A patch of protein that mixes charged side chains with small hydrophobic spots poses an awkward problem: a binder has to cover the greasy parts without stranding a charge away from water. The largely helical site considered here, on the type I-E CRISPR-associated protein Cse2/CasB, is such a patch, and the binder is a nanobody. Every structure and every effect on binding below comes from computation, not experiment.

Target sequence: MSGGTYLSFMRDADVRQVLLGWWGDLEINRADRATLRRCRSAGEVALHPAYHRLRRALRGSNSVNSEALAVVAGLLAHVRVDNPGLEFPAQMARPKGEGRGAAVSGLRFRRLLRIEQREDLLGPIIRVVALLGGKANVASLADSVYWWNENTRKRWALAYYENAPEEK

Starting nanobody: EVQLQESGGGLVQAGGSLRLSCAASGRTFSRYTMGWFRQAPGKEREFVAEILWRGGSPYYADSVKGRFTISRDNAKNTVYLQMNSLKPEDTAVYYCAAWEFGPKLKKYWGQGTQVTVSS

Co-folded model of the target and the binder:
């Protein structure tokens, strides 16, 4: 399939801006953010009006996987600051402070890579975002979760190990 | 409802620098994501850079990373594109864009400014 038929938050500026605009509005509409943060499943997210505003905004020019988007929306409610300098897996690898190991340990990272079902990412990734202090690359996180498959997991491994402190 | 006016284009030799400006008028500037696109003759318009209305690090196309820098001055309602280490391939009409969020995404364009990079 060509790039024109895939929804891509990283490659399509208009799609990315819909996502970032929606995410940014959660800072203004704190009730929506608080409710989304309490959701424990994609099914609970899918009942919330804020999720449907995102879905409708994206459907205008894209075919949208509603289930994937619900997981994305639930995760993004936990991101307080957009940090687009590095891809999300690289952010997990970088130390939180001088002399420290990776922000997300190699053990925790490898456990994340064993998750095959996108819906099962919600809990673990919320914990990762907390470990990163609520700072994450919004577009990278969203794109990775929306397209959660074996290829994404391989790309995550490459990015993580290229950026982690040496374990040698 | 938002009007965008680019300036700062021109002719420059390869390796040189230019600074583009985009002045925005109309409604509150601080609630718009601002960006730059470019279109070379015979090619589709392509994304160059964007800077979020909430702050944070800007996004760049791979072809300009490390050479171009986008910034904004909300007090002057202006977004800038600093273009360094220019190449002939950067020759294009550069467009300022703004995205206004609400129930429906609205996107606004400037008229464009020509940048020509000679060898």
């Amino acid at each position: 399939m060509s790039g024109g038929t895939y929804l891509s938050f990283m490659r399509d500026a208009d799609v990315r801006q819909v996502l970032l605009g929606w995410w940014g509005d959660l800072e203004i509409n704190r009730a929506d953010r608080a409710t989304l943060r309490r959701c424990r499943s994609a099914g609970e997210v899918a009942l919330h009006p804020a999720y449907h505003r995102l879905r409708r905004a994206l459907r205008g020019s894209n075919s949208v996987n509603s289930e994937a988007l619900a997981v994305v929306a639930g995760l993004l409610a936990h991101v307080r600051v957009d940090n687009p300098g590095l891809e999300f897996p690289a952010q997990m690898a970088r130390p939180k402070g001088e002399g420290r190991g990776a922000a997300v340990s190699g053990l925790r990272f490898r456990r994340l890579l064993r998750i095959e079902q996108r819906e099962d990412l919600l809990g673990p990734i919320i914990r990762v975002v907390a470990l990163l202090g609520g700072k994450a690359n919004v577009a990278s996180l969203a794109d990775s979760v929306y397209w959660w498959n074996e290829n994404t997991r391989k790309r995550w491994a490459l990015a993580y190990y290229e950026n982690a402190p040496e374990e040698k | 409802e938002v009007q965008l006016q680019e300036s700062g284009g021109g002719l420059v030799q390869a390796g040189g620098s230019l600074r583009l400006s985009c002045a925005a008028s109309g409604r509150t500037f601080s609630r718009y994501t601002m960006g730059w696109f470019r279109q070379a003759p015979g090619k589709e318009r392509e994304f160059v850079a964007e800077i979020l209305w909430r702050g944070g690090s800007p996004y760049y196309a791979d072809s300009v990373k490390g050479r171009f820098t986008i910034s904004r001055d909300n007090a002057k309602n202006t977004v800038y594109l600093q273009m360094n280490s220019l190449k002939p391939e950067d020759t294009a009409v550069y467009y300022c864009a703004a995205w206004e969020f609400g129930p429906k995404l609205k996107k606004y364009w400037g008229q464009g400014t020509q940048v020509t990079v000679s060898s």

Residues are numbered sequentially along each chain, without an antibody numbering scheme. Each mutant is built from, and compared with, the best design so far, called the parent.

Should I prioritize Glu50Asp, Arg54Asn and Lys107Ser together when choosing which binders to make?

Result: No, predicted binding falls. In the parent, Glu50 and Arg54 in CDR2 and Lys107 in CDR3 form salt bridges with target Arg16, Glu27 and Asp14, respectively. Shortening one side chain and neutralizing two may disrupt these pairs, but the mutant has no reliable pose and no single edit can be blamed.

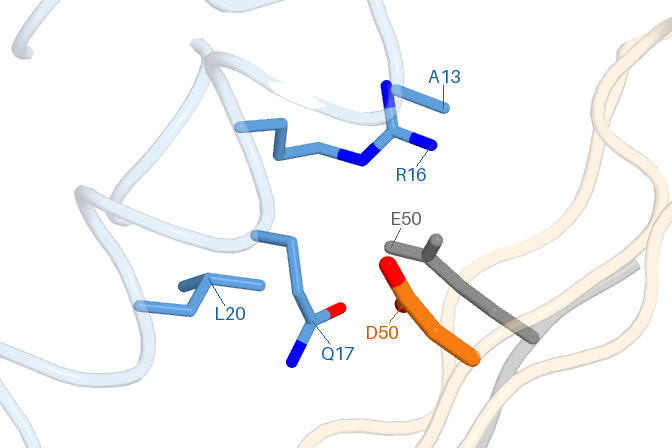
Glu50Asp, with the old side chain in gray, the new one in orange, and target residues including Arg16 and Gln17 in blue. Dashes in these pictures mark polar contacts in a single prediction; the description keeps to bonds found in a majority of the models.

Is Tyr59Pro predicted to strengthen or weaken binding?

Result: Predicted to weaken it. This CDR2 tyrosine lies against target Arg16, Leu20, Pro84 and Ala139 and hydrogen-bonds to Asp82. Proline offers neither the aromatic face nor the hydroxyl, and may also distort the backbone.

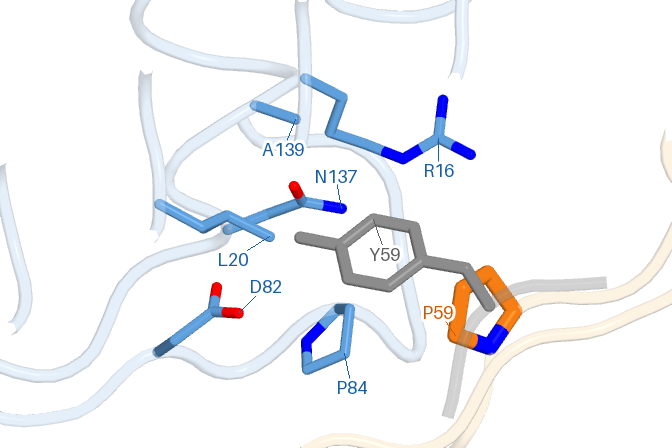
Tyr59Pro beside target Arg16, Leu20, Asp82 and Pro84.

Does the mutant combining Thr33Ser and Trp99Lys show enhanced affinity over the parent?

Result: No, its predicted affinity is diminished. Thr33 in CDR1 hydrogen-bonds to target Gln17, while Trp99 in CDR3 rests on that glutamine and hydrogen-bonds to target Asp14. A flexible lysine may be a poor substitute for the flat ring, though the edits come together and the resulting pose is uncertain.

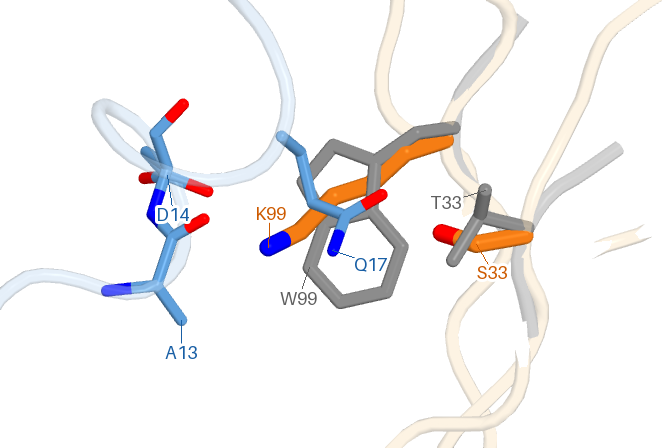
Trp99Lys and Thr33Ser laid onto the parent's pose, near target Ala13, Asp14 and Gln17.

Is the combination of Trp53Thr, Tyr59Lys and Lys107Ala positive, negative or null for affinity?

Result: Most likely negative, by prediction. The binder's Trp53, in CDR2, only grazes the target at this stage, whereas Tyr59 makes broad contact and Lys107 pairs with target Asp14. Losing those last two interactions is a plausible cause, but their effects cannot be separated here.

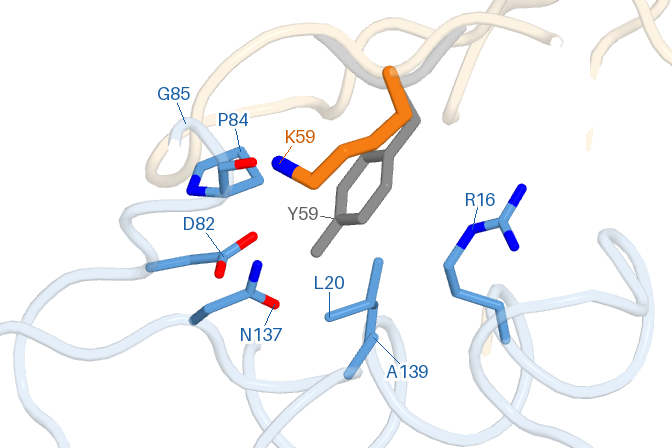
Tyr59Lys laid onto the parent's pose, near target Arg16, Leu20, Asp82 and Pro84.

Should Arg54Val move up the list of binders to make?

Result: There is no particular reason to favor it, as predicted binding is about the same. Arginine lies along target Trp23, Gly24 and Glu27, while valine keeps only the Gly24 contact and gives up the salt bridge. Elsewhere, binder Arg31 gains a salt bridge to target Asp25, and target Asp82 trades its contact with binder Leu52 for a hydrogen bond from Ser57. These changes may cancel out. The starting design remains the parent.

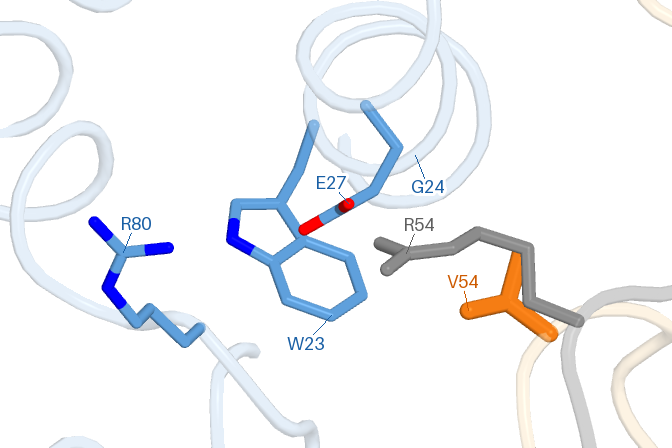
Arg54Val beside target Trp23, Gly24, Glu27 and Arg80.

Is Tyr59Asp expected to strengthen or weaken binding?

Result: Expected to weaken it. No dependable pose emerges, but aspartate is probably too small to cover target Leu20 and Pro84, and it would bring a negative charge toward target Asp82.

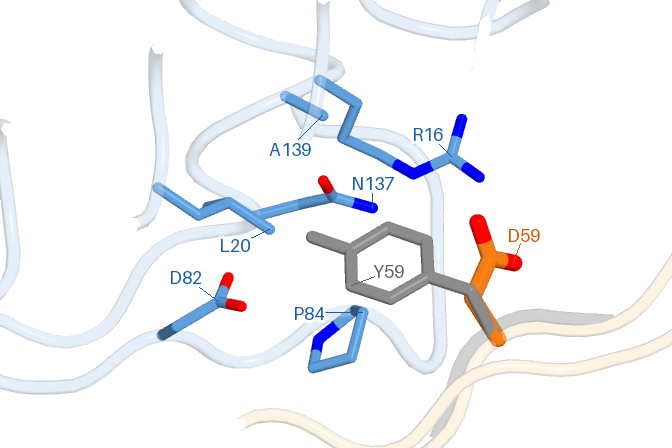
Tyr59Asp laid onto the parent's pose, near target Arg16, Leu20, Asp82 and Pro84.

Does Gly55Asn improve on the parent's affinity?

Result: Yes, predicted affinity is greatly enhanced. This CDR2 glycine has no steady contact, and even asparagine only brushes target Asp82. Binder Arg31 gains a salt bridge to target Asp25 and binder Trp99 reaches target Ala13, while binder Leu52 leaves Asp82. These contacts do not readily explain so large a gain; replacing a flexible glycine may steady the loop. This mutant becomes the parent.

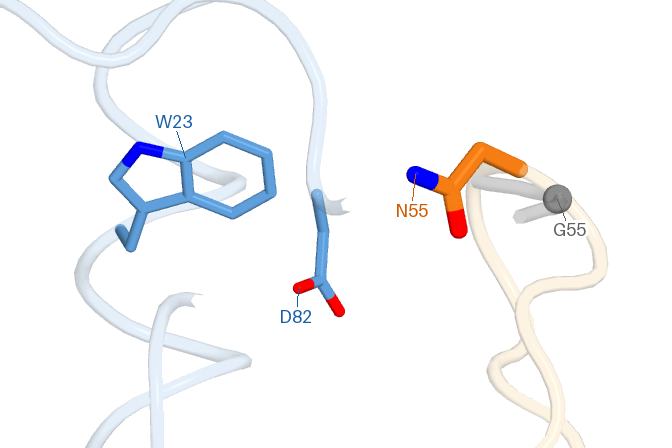
Gly55Asn beside target Trp23 and Asp82.

How do Trp99Phe, Pro103Asp and Leu105Phe together rate for affinity: positive, negative or null?

Result: Positive, most likely, in the computed comparison. All three sit in CDR3. Phe99 keeps tryptophan's contact with target Gln17 but not those with Ala13 and Asp14. Phe105 settles onto target Gln17 and Val18, which leucine only skimmed, and Asp103 just reaches target Arg53.

The pose also shifts: binder Arg31, Leu52 and Trp53 now meet target Ile28, Asp82 and Gly24, respectively, while binder Thr33 loses target Gln17 and binder Tyr59 loses target Ala139. Better coverage of the helical face may be the benefit, but no edit earns individual credit. All three carry forward.

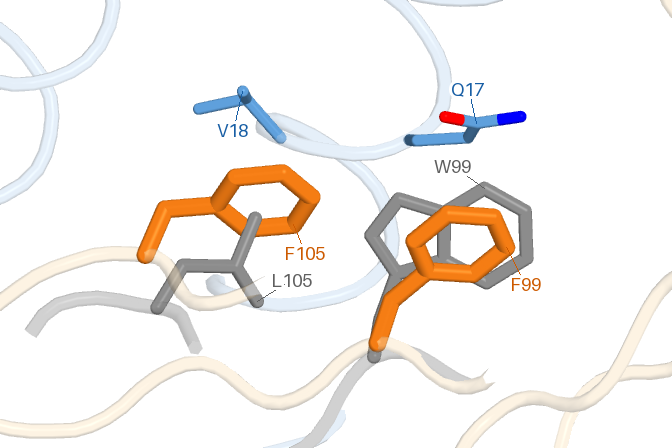
Trp99Phe and Leu105Phe near target Gln17 and Val18, with the old binder laid onto the new pose.

Should I prioritize Phe99Arg?

Result: No, predicted binding falls sharply. Phenylalanine rests on target Gln17, and with arginine the binder cannot be placed confidently. Together with the earlier lysine mutant, this suggests that the position suits an aromatic ring better than a long cation, even with target Asp14 nearby.

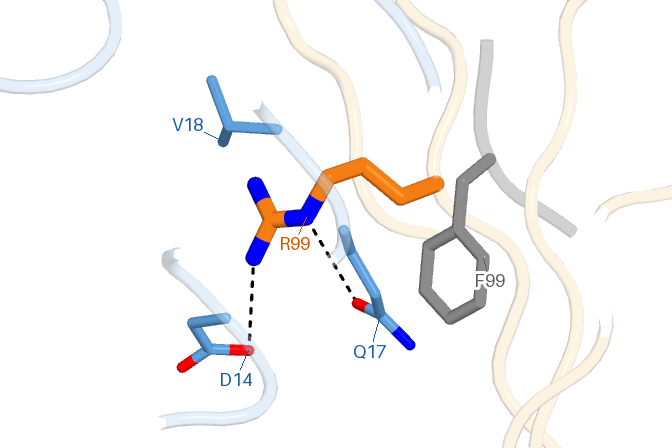
Phe99Arg beside target Asp14, Gln17 and Val18.

Would Tyr59Met strengthen or weaken binding?

Result: It is predicted to weaken it greatly. Methionine is hydrophobic, but it cannot reproduce tyrosine's flat surface against target Arg16, Leu20 and Pro84 or donate a hydrogen bond to Asp82. Greasiness alone appears insufficient.

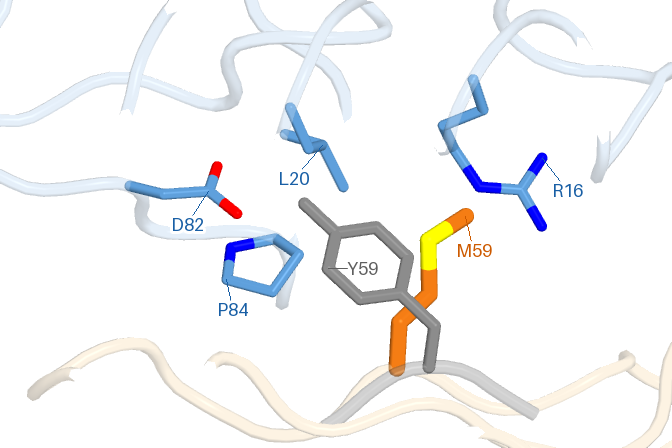
Tyr59Met beside target Arg16, Leu20, Asp82 and Pro84.

Does Gly102Thr show enhanced affinity over the parent?

Result: Yes, modelled affinity is enhanced. Both glycine and threonine at this CDR3 position make only glancing contact with target Asp25 and Arg53, so the contacts leave the gain unexplained. A stiffer loop is one possibility. Thr102 joins the parent.

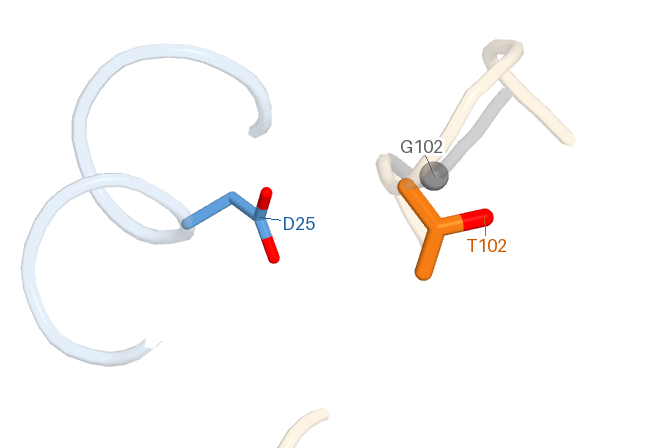
Gly102Thr beside target Asp25.

Is Glu50Tyr positive, negative or null for affinity?

Result: Most likely negative, with a large predicted loss. Glutamate forms a salt bridge with target Arg16 and a hydrogen bond with Gln17. Tyrosine removes the charge and adds bulk, probably spoiling that polar fit. The earlier mutant containing Asp50 hints that reach matters too, although it carried other edits.

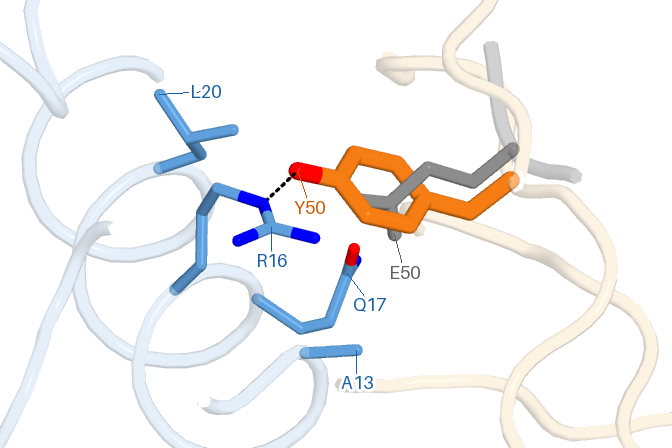
Glu50Tyr beside target Ala13, Arg16, Gln17 and Leu20.

Does the pair Thr33Ser and Pro58Thr deserve priority?

Result: Yes, predicted binding rises. Binder position 33 has no steady contact before or after, and position 58 in CDR2 stays at the fringe of target Pro84. Binder Ser57 even loses a hydrogen bond to the backbone of target Asp82, so the contacts do not account for the improvement. Both edits are kept.

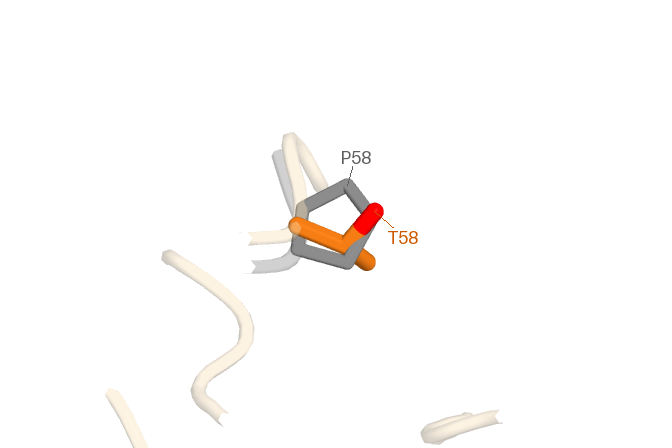
Pro58Thr, with no target residue close enough to be drawn.

Are Tyr59Arg, Phe99Leu and Phe105Tyr together predicted to strengthen or weaken binding?

Result: Predicted to weaken it severely. The edits remove the rings that meet target Leu20 and Gln17 from positions 59 and 99, and add a hydroxyl to the ring over target Val18. Losing Tyr59 could be enough, judging by its single mutants, but this combination yields no trustworthy pose and does not isolate any edit.

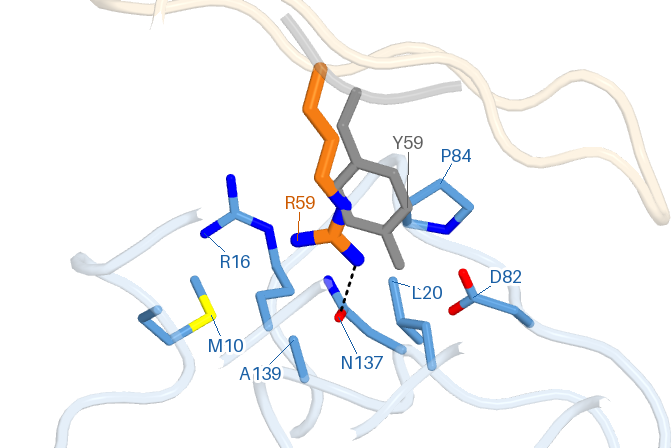
Tyr59Arg beside target Arg16, Leu20, Asp82 and Pro84.

Does combining Leu52Val, Trp53Gly and Arg54Asn enhance affinity over the parent?

Result: No, predicted affinity is greatly diminished. All three CDR2 side chains shrink. Leu52 touches target Leu20 and Asp82, whereas valine scarcely reaches Leu20. Gly53 gives up tryptophan's contacts with target Gly24, Glu27 and Ile28. Asn54 retains only a contact with target Trp23, losing the Glu27 salt bridge and hydrogen bonds to the Trp23 and Arg80 backbones. Since Arg54Val was tolerated in an earlier parent, the combined loss of surface is a likelier cause than the salt bridge alone.

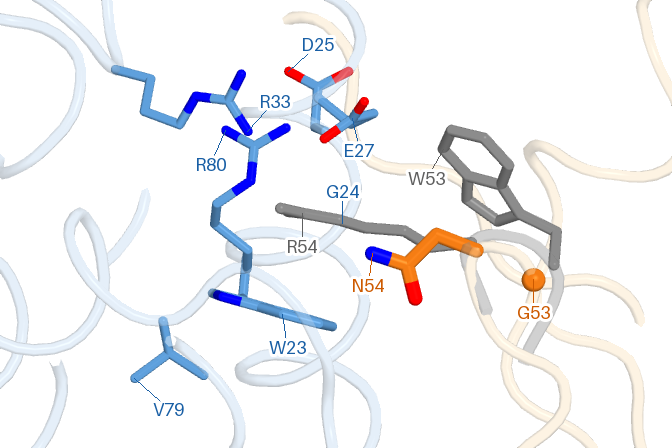
Arg54Asn and Trp53Gly near target Trp23, Gly24, Glu27 and Arg80.

The best design therefore carries Thr33Ser, Gly55Asn, Pro58Thr, Trp99Phe, Gly102Thr, Pro103Asp and Leu105Phe. Its interface is confidently modelled, and it is predicted to bind far better than the start.

Final sequence: EVQLQESGGGLVQAGGSLRLSCAASGRTFSRYSMGWFRQAPGKEREFVAEILWRNGSTYYADSVKGRFTISRDNAKNTVYLQMNSLKPEDTAVYYCAAFEFTDKFKKYWGQGTQVTVSS

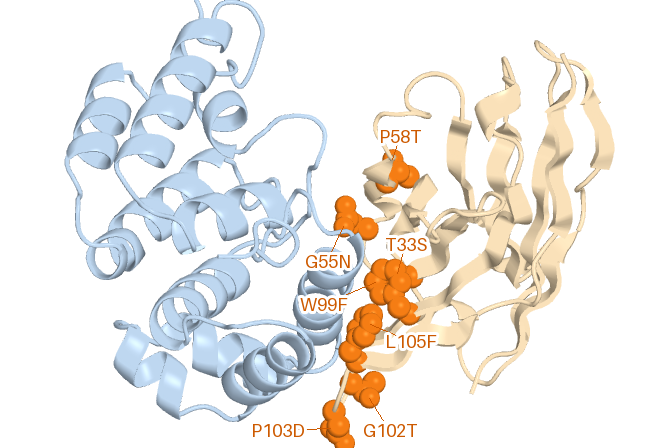
The final complex, with the target in pale blue, the binder in pale orange and the side chains that differ from the start as orange spheres.

For this target, the predictions favor aromatic surfaces supported by well-placed polar groups. The clearest preferences are binder Tyr59, covering target Arg16, Leu20 and Pro84 while hydrogen-bonding to Asp82, and binder Glu50, pairing with target Arg16 and Gln17. In the same loop, they favor Asn55, which in the final model touches target Val81 and hydrogen-bonds to the Asp82 backbone, and collective bulk at positions 52 to 54.

In CDR3, the favored design sets Phe99 and Phe105 around target Gln17. Binder Phe101 covers target Val18, Gly21 and Trp22, and binder Lys107 pairs with target Asp14, though neither was tested alone. Positions with little contact, such as 102, can also yield predicted gains. The changes to avoid are replacing Tyr59, trading Glu50 for a bulky neutral residue, putting a positive charge at position 99, and shrinking positions 52 to 54 together.